A protein surface that mixes charged and nonpolar groups poses a chemical problem: a binder must cover the greasy parts while giving every polar group it buries a partner to replace the displaced water. Here that surface belongs to the bacterial ferric uptake regulation protein, and the binder is a 75-residue minibinder. All structures and outcomes below come from prediction, and none has been measured.

Target sequence: MKENLEKLNRYIDLKGLRHSTSREQIAKVFFKTQDHITVEALLDEVRKINAKIGLATVYRTLNLLQECGLAMKRDFDTGTVTFEPYSDAHHDHLICTNCGEIIEFFSDDLEKLQDKIAKKYGFVLTDHKMELYGHCKNCS

Starting binder: SRRRRFLRRLVRIFLRRRGIDLDRERFDRFLRRVNYDNLDIVEFFERRGFTEEEMERELLKDIEDIFLDLFPEFE

In silico complex, binder last:
């Protein structure tokens, strides 16, 4: 949580935006969420702390979090929109090209290798996404 | 577009209420930032069935925040 708030604050400073108590309150509640949340559900939770917060403020804060890489937006065909906190464990996917099964995975060794490669070429990594395509156990 | 005209109207309402007269360059810069930050929020509200009056109440505060970010000398 503290690291995410520091990343958000650095992004806010970079963009030249003003301090906002409401934004911090929304972000703190959002980062306690371990799974997907709708804009409306997040509003309901934040209003327990600050009843005056409006829907536009929540939506804008979630967009800022997405812009700086701290949130992932999902837009389902049913018209439902959810956000979830970004996590390295949620970046990497195995995707079955036959049935469409998606398995999320995390490998510390892979993360270390990515950092090593970036360092060799003088890069400071800010983000990554990896999708591995193949056939799942049921389709192989 | 309808949404751009709506946001432009809100910008004009905000400036009129504050008694602020911006030159063309500053007004265009302000409006561009308002459009960038709020066009998808207007769409989001319209899908939820908000009226223009309801959207106006929600968005005028955001428009004020954008203005003061761009022109802090008006604080």
């Amino acid at each position: 949580m503290k690291e995410n708030l520091e990343k958000l604050n650095r992004y806010i400073d970079l963009k030249g935006l003003r301090h906002s108590t409401s934004r911090e309150q929304i972000a703190k509640v959002f980062f306690k969420t371990q799974d997907h949340i709708t804009v409306e559900a997040l509003l309901d939770e934040v209003r327990k702390i600050n009843a005056k917060i409006g829907l536009a403020t929540v939506y804008r804060t979630l967009n800022l979090l997405q812009e700086c890489g701290l949130a992932m937006k999902r837009d389902f065909d049913t018209g439902t929109v959810t956000f979830e906190p970004y996590s390295d464990a949620h970046h990497d996917h195995l995707i079955c090209t036959n049935c469409g099964e998606i398995i999320e995975f995390f490998s510390d060794d892979l993360e270390k290798l990515q950092d090593k490669i970036a360092k060799k070429y003088g890069f400071v990594l800010t983000d990554h996404k990896m999708e591995l395509y193949g056939h799942c156990k049921n389709c192989s | 577009s309808r949404r751009r005209r709506f946001l432009r109207r809100l910008v004009r309402i905000f400036l009129r209420r504050r008694g602020i007269d911006l030159d063309r360059e500053r007004f265009d810069r302000f409006l561009r930032r308002v459009n960038y930050d709020n066009l998808d929020i207007v769409e989001f509200f319209e899908r939820r069935g908000f009226t223009e009056e309801e959207m106006e109440r929600e968005l005028l505060k955001d428009i004020e925040d954008i203005f003061l970010d761009l022109f802090p000398e008006f604080e």

The starting design, which the prediction cannot place reliably on the target, serves as the current lead until a variant displaces it.

## Round 1

Problem: What does R33Y do in the binder's second helix?

Solution: It is predicted to be roughly neutral, so the starting design stays. The aromatic ring that replaces the positive charge finds no consistent partner on the target.

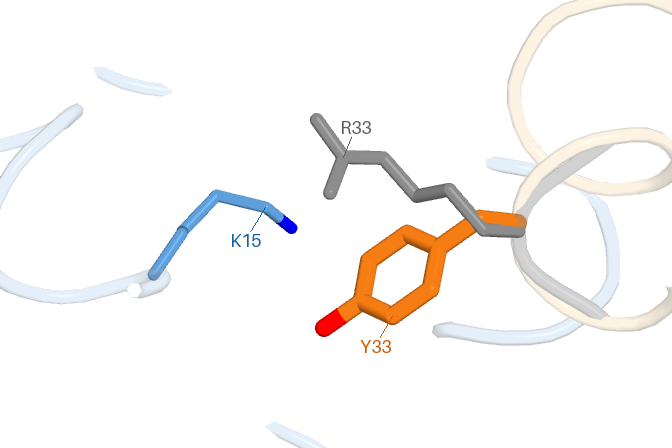
R33Y near target K15, with the old binder overlaid on the new pose, the old side chain gray, the new one orange and the target blue. The close-ups each come from a single predicted structure, whose polar contacts are dashed; some don't hold up in repeat predictions, and the text doesn't count them.

## Round 2

Problem: How does the binder respond to the loop swap F50I?

Solution: It performs about the same in silico, and the swap is dropped. With either an aromatic or a branched side chain here, the binder's placement remains uncertain.

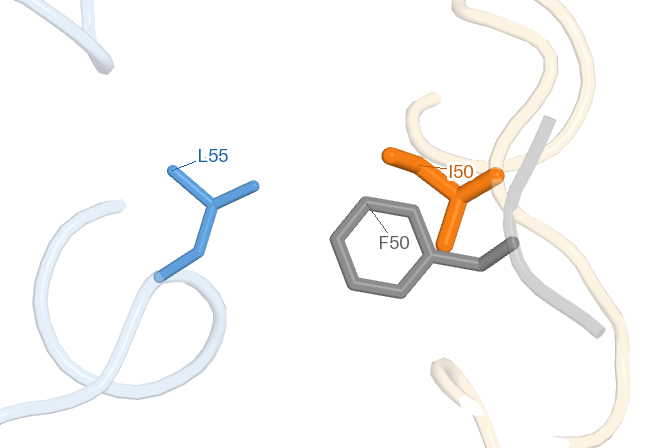
F50I with target L55.

## Round 3

Problem: What follows from D62E in the binder's third helix?

Solution: The swap is computed to be strongly favorable and gives a new lead. The previously unplaced binder now has a defined pose. Its E62 rests against target A56, T57 and R60, hydrogen-bonds to T57's side chain and backbone, and forms a salt bridge with R60. The extra methylene probably lets the same negative charge reach these partners.

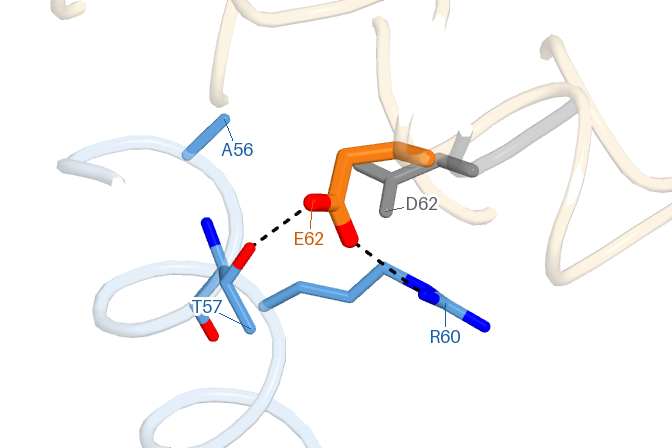
D62E with target A56, T57 and R60.

## Round 4

Problem: How does F44M+D65N, in the second and third helices, fare?

Solution: The pair is predicted to bind far worse and is discarded. In the lead, binder F44 lies against target V39, L55 and Y59, while binder D65 pairs with target R18 and R60. The variant has no reliable pose. Losing either the ring or the charge could be responsible.

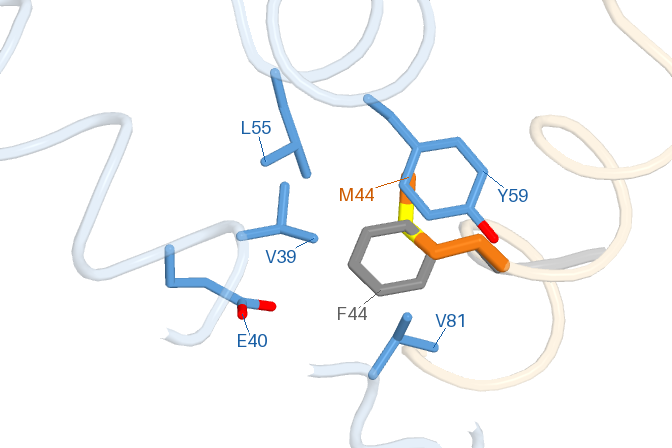
F44M with target V39, E40, L55, Y59 and V81.

## Round 5

Problem: What happens with I41L+L68M, also in the second and third helices?

Solution: This design underperforms badly in silico and is set aside. Binder I41 touches target A56, Y59 and R60, but leucine misses R60. Binder M68 leans on target R18 as L68 does. Elsewhere, binder D40, R47 and E62 lose contacts with target N63, D75 and T57, respectively. This round cannot apportion blame between the swaps.

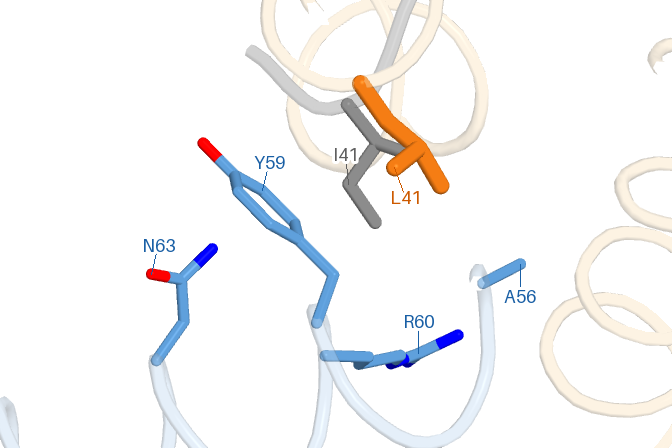
I41L with target A56, Y59, R60 and N63.

## Round 6

Problem: What does R33Y do in the second helix now that the lead carries E62?

Solution: It is computed to be unfavorable, and the lead stands. Binder R33 grazes target K15 and L17, whereas tyrosine makes no lasting contact. Binder E62 also stops packing against target R60. That may matter, though the contacts do not show how position 33 causes it.

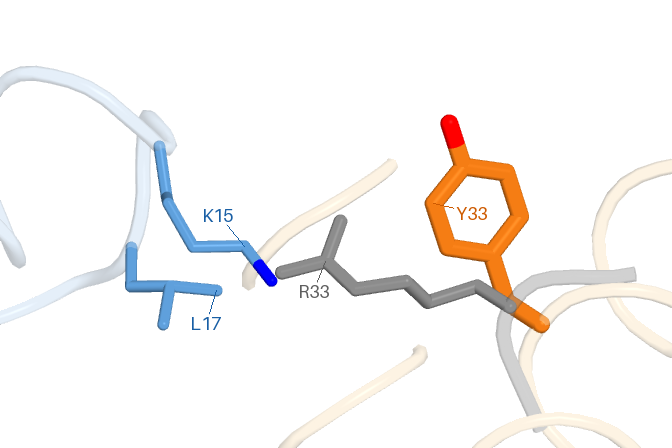
R33Y with target K15 and L17.

## Round 7

Problem: What is the effect of D37E in the second helix?

Solution: It is predicted to stabilize the complex and joins D62E in the current lead. Both acids form a salt bridge with target R60, so the contacts alone do not explain the gain. The longer glutamate may meet the arginine with less strain.

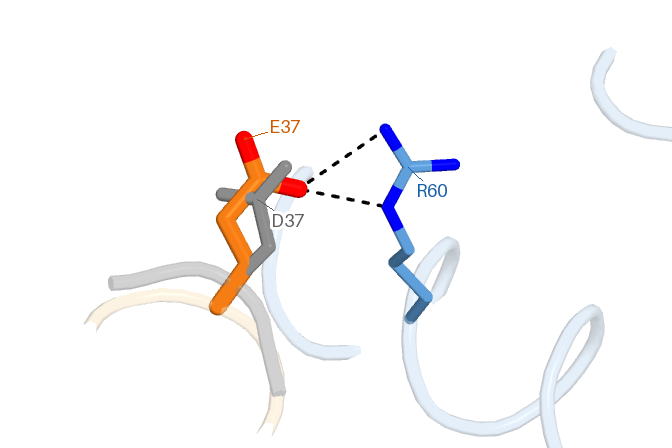
D37E with target R60.

## Round 8

Problem: Where does E37Y+L59A, spanning the second and third helices, take the design?

Solution: The combination is predicted to be highly deleterious and is not kept. Tyrosine removes the charge that binder E37 offers target R60, and alanine shortens binder L59, which brushes target A56. The pose becomes uncertain, and either swap could be the cause.

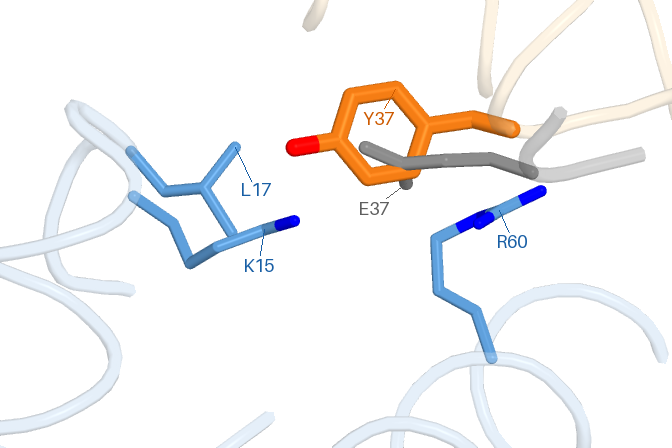
E37Y with target K15, L17 and R60.

## Round 9

Problem: What comes of N38S in the second helix?

Solution: The variant is predicted to bind worse, so asparagine stays. Binder N38 only skims target R60, and serine has no steady partner. So faint a contact offers little explanation for the decline.

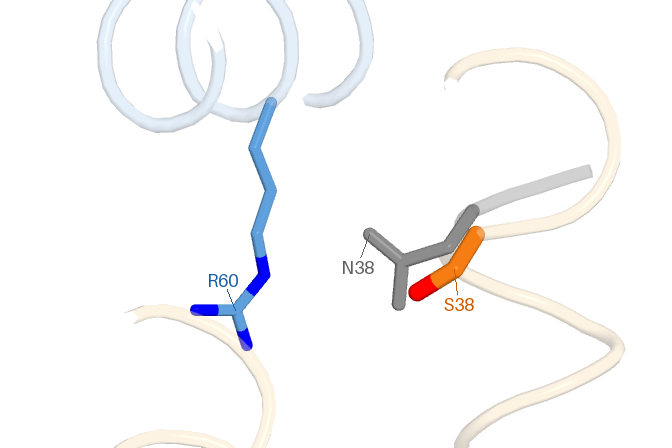
N38S with target R60.

## Round 10

Problem: How does N38Q+L68M, in the second and third helices, compare?

Solution: It underperforms the current lead in silico and is dropped. Binder Q38 loses the light touch on target R60, M68 keeps leucine's contact with target R18, and I66 comes away from target R60. Since both shorter and longer replacements at 38 accompany a decline, asparagine may fit best, but L68M could contribute here.

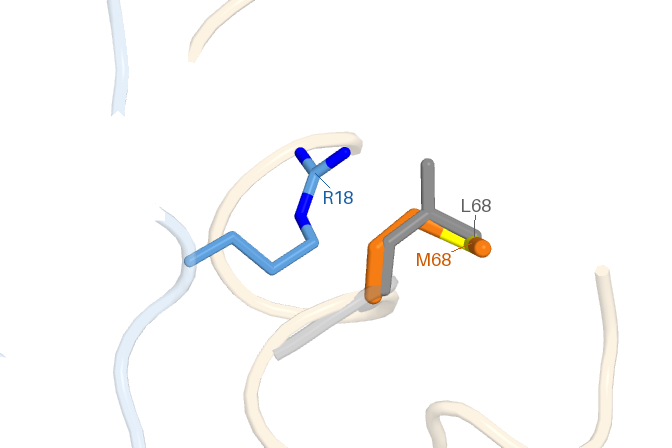
L68M with target R18.

## Round 11

Problem: What does I66K bring to the third helix?

Solution: It is predicted to destabilize the complex severely and is rejected. Binder I66 lies against target R60, whereas lysine merely grazes target L17. Binder E62 also loses its packing on R60, and binder D65 its salt bridge to it. A positive charge beside this arginine plausibly disturbs the surrounding network.

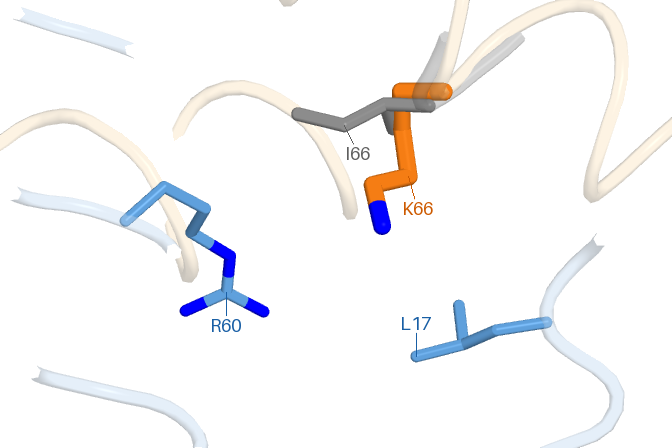
I66K with target L17 and R60.

## Round 12

Problem: What results from E58D in the third helix?

Solution: The swap is computed to be very unfavorable, so glutamate remains. Binder E58 sits against target G54 and L55 and hydrogen-bonds to the backbone of L55 and A56. Aspartate touches G54 and A56 but keeps only the L55 hydrogen bond. Binder E62's packing and D65's salt bridge with target R60 also disappear. Glutamate's length seems necessary to cap the exposed backbone at the start of this target helix.

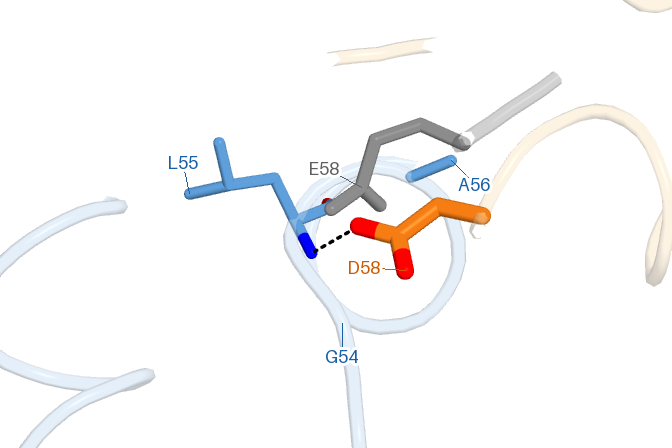
E58D with target G54, L55 and A56.

## Round 13

Problem: And what about E58P at the same position?

Solution: Much worse binding is predicted, and the lead is unchanged. The binder loses its defined pose. Proline's side chain cannot hydrogen-bond to the backbone of target L55 and A56, which fits the need for a far-reaching acceptor, and it may also distort the binder's helix.

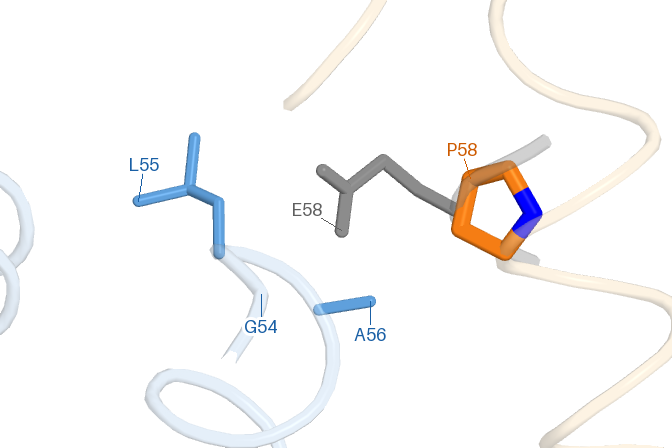
E58P with target G54, L55 and A56.

## Round 14

Problem: How does F45A play out in the second helix?

Solution: It is predicted to be strongly deleterious and is not carried forward. Binder F45 covers target L55 and A56, and with alanine no dependable pose emerges. A methyl group is probably too small to fill this nonpolar space.

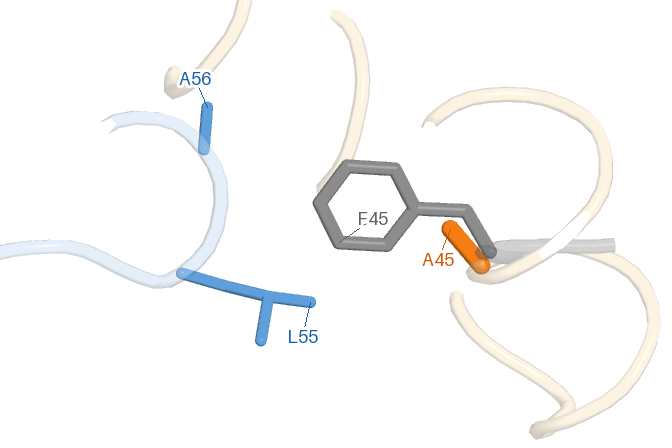
F45A with target L55 and A56.

## Round 15

Problem: What changes with E62Q in the third helix?

Solution: The design greatly underperforms in silico, so E62 is retained. Glutamine still touches target A56 and hydrogen-bonds to T57, but loses the R60 salt bridge and the packing on T57 and R60. Binder I66 also leaves target R60. Together with the aspartate result, this suggests that position 62 needs both length and charge.

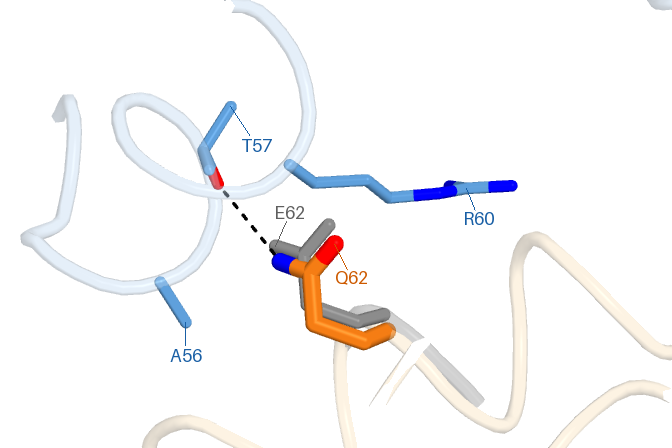
E62Q with target A56, T57 and R60.

## Round 16

Problem: What is the consequence of R48D in the second helix?

Solution: It is predicted to destabilize the complex sharply and is discarded. Binder R48 forms a salt bridge with target E40 and a hydrogen bond to the backbone of target G79. Aspartate loses both and puts a negative charge near E40, likely turning attraction into repulsion.

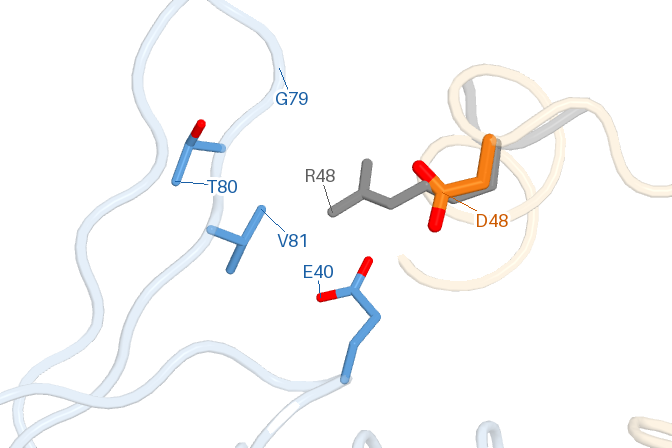
R48D with target E40, G79, T80 and V81.

## Round 17

Problem: How does the third helix take D69W?

Solution: The swap is computed to be highly unfavorable, and aspartate stays. Binder D69 rests on target L17 and engages target R18 through both a backbone hydrogen bond and a salt bridge. With tryptophan, the binder cannot be placed reliably, perhaps because a bulky, uncharged ring suits this polar loop poorly.

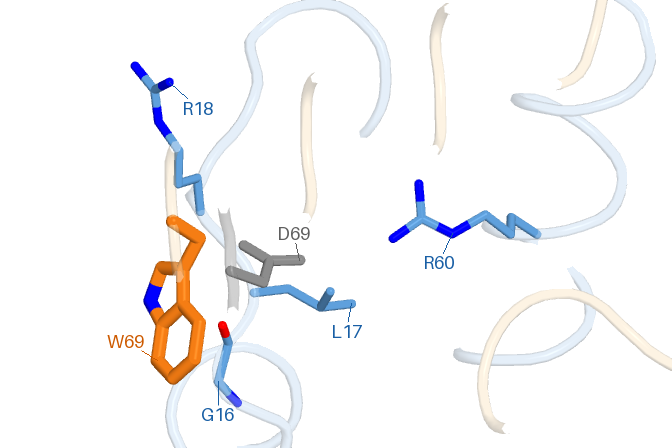
D69W with target G16, L17, R18 and R60.

## Round 18

Problem: What does I41L do on its own in the second helix?

Solution: It is predicted to bind far worse and is dropped. Leucine again keeps target A56 and Y59 but misses R60. Binder D40 loses its links to target N63 and K73, and binder E62 its packing on target T57. The position of isoleucine's branch appears to matter, and this swap could account for round 5 without L68M.

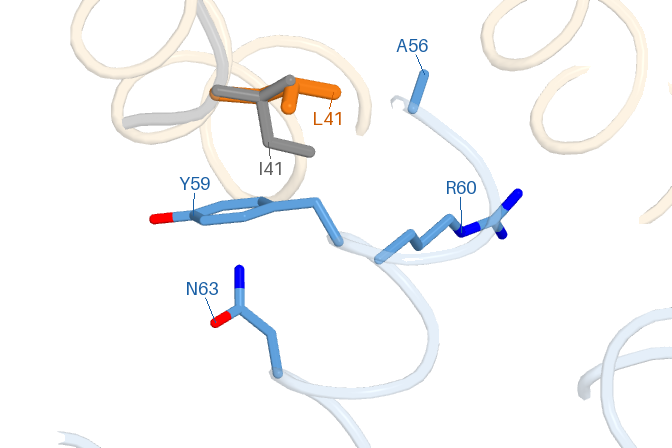
I41L with target A56, Y59, R60 and N63.

## Round 19

Problem: What does R33Q+L59F, in the second and third helices, deliver?

Solution: It outperforms the current lead by a wide margin in silico and replaces it. Binder F59 packs against target A56, which leucine only brushes. Binder Q33 gives up arginine's faint contact with target L17, and binder F44 leaves target V39. Fuller coverage of A56 is a plausible reason for the gain, but neither swap is tested alone.

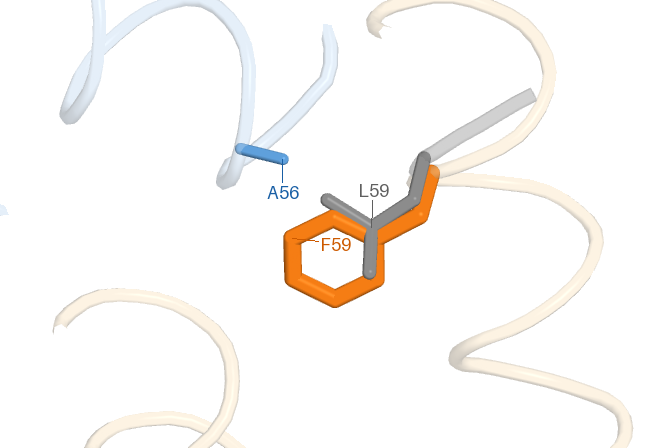
L59F with target A56.

## The resulting design

The best design carries R33Q+D37E+L59F+D62E. It is predicted to bind far better than the start, with a confidently modelled interface.

Final binder: SRRRRFLRRLVRIFLRRRGIDLDRERFDRFLRQVNYENLDIVEFFERRGFTEEEMEREFLKEIEDIFLDLFPEFE

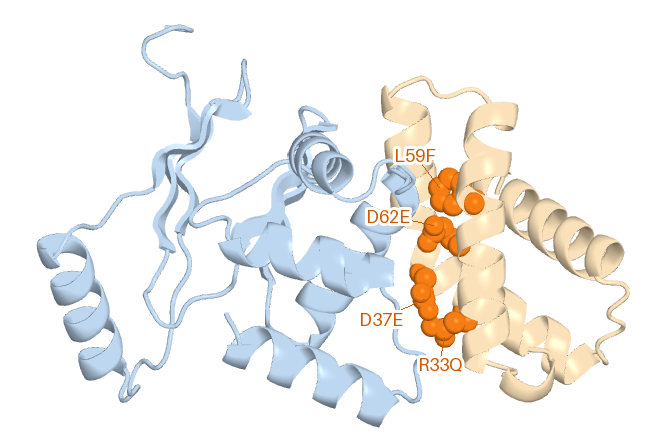
The whole final complex, with the target pale blue, the binder pale orange and side chains that differ from the start as orange spheres.

## What this target wants

The predictions favor acids around the target's arginines. Binder E37, E62 and D65 pair with target R60, while D65, D69 and E75 pair with target R18. Glutamate does better than aspartate at binder positions 37 and 62, and also at 58, where it reaches the backbone of target L55 and A56.

They also favor close nonpolar packing over target L55, A56 and Y59, supplied by binder I41, F44, F45, F50 and F59, with binder I66 against target R60. Single swaps support I41, F45 and I66 most directly. At the edge, binder R48 supplies a positive charge for target E40. Binder R47 pairs with target D75, and binder D40 with target N63 and K73, though neither is varied.

In the binder, the predictions argue against shortening or neutralizing E58 or E62, shrinking F45 or N38, moving the branch of I41, or putting tryptophan at 69. They also disfavor placing like charges together, as lysine at 66 or aspartate at 48 would.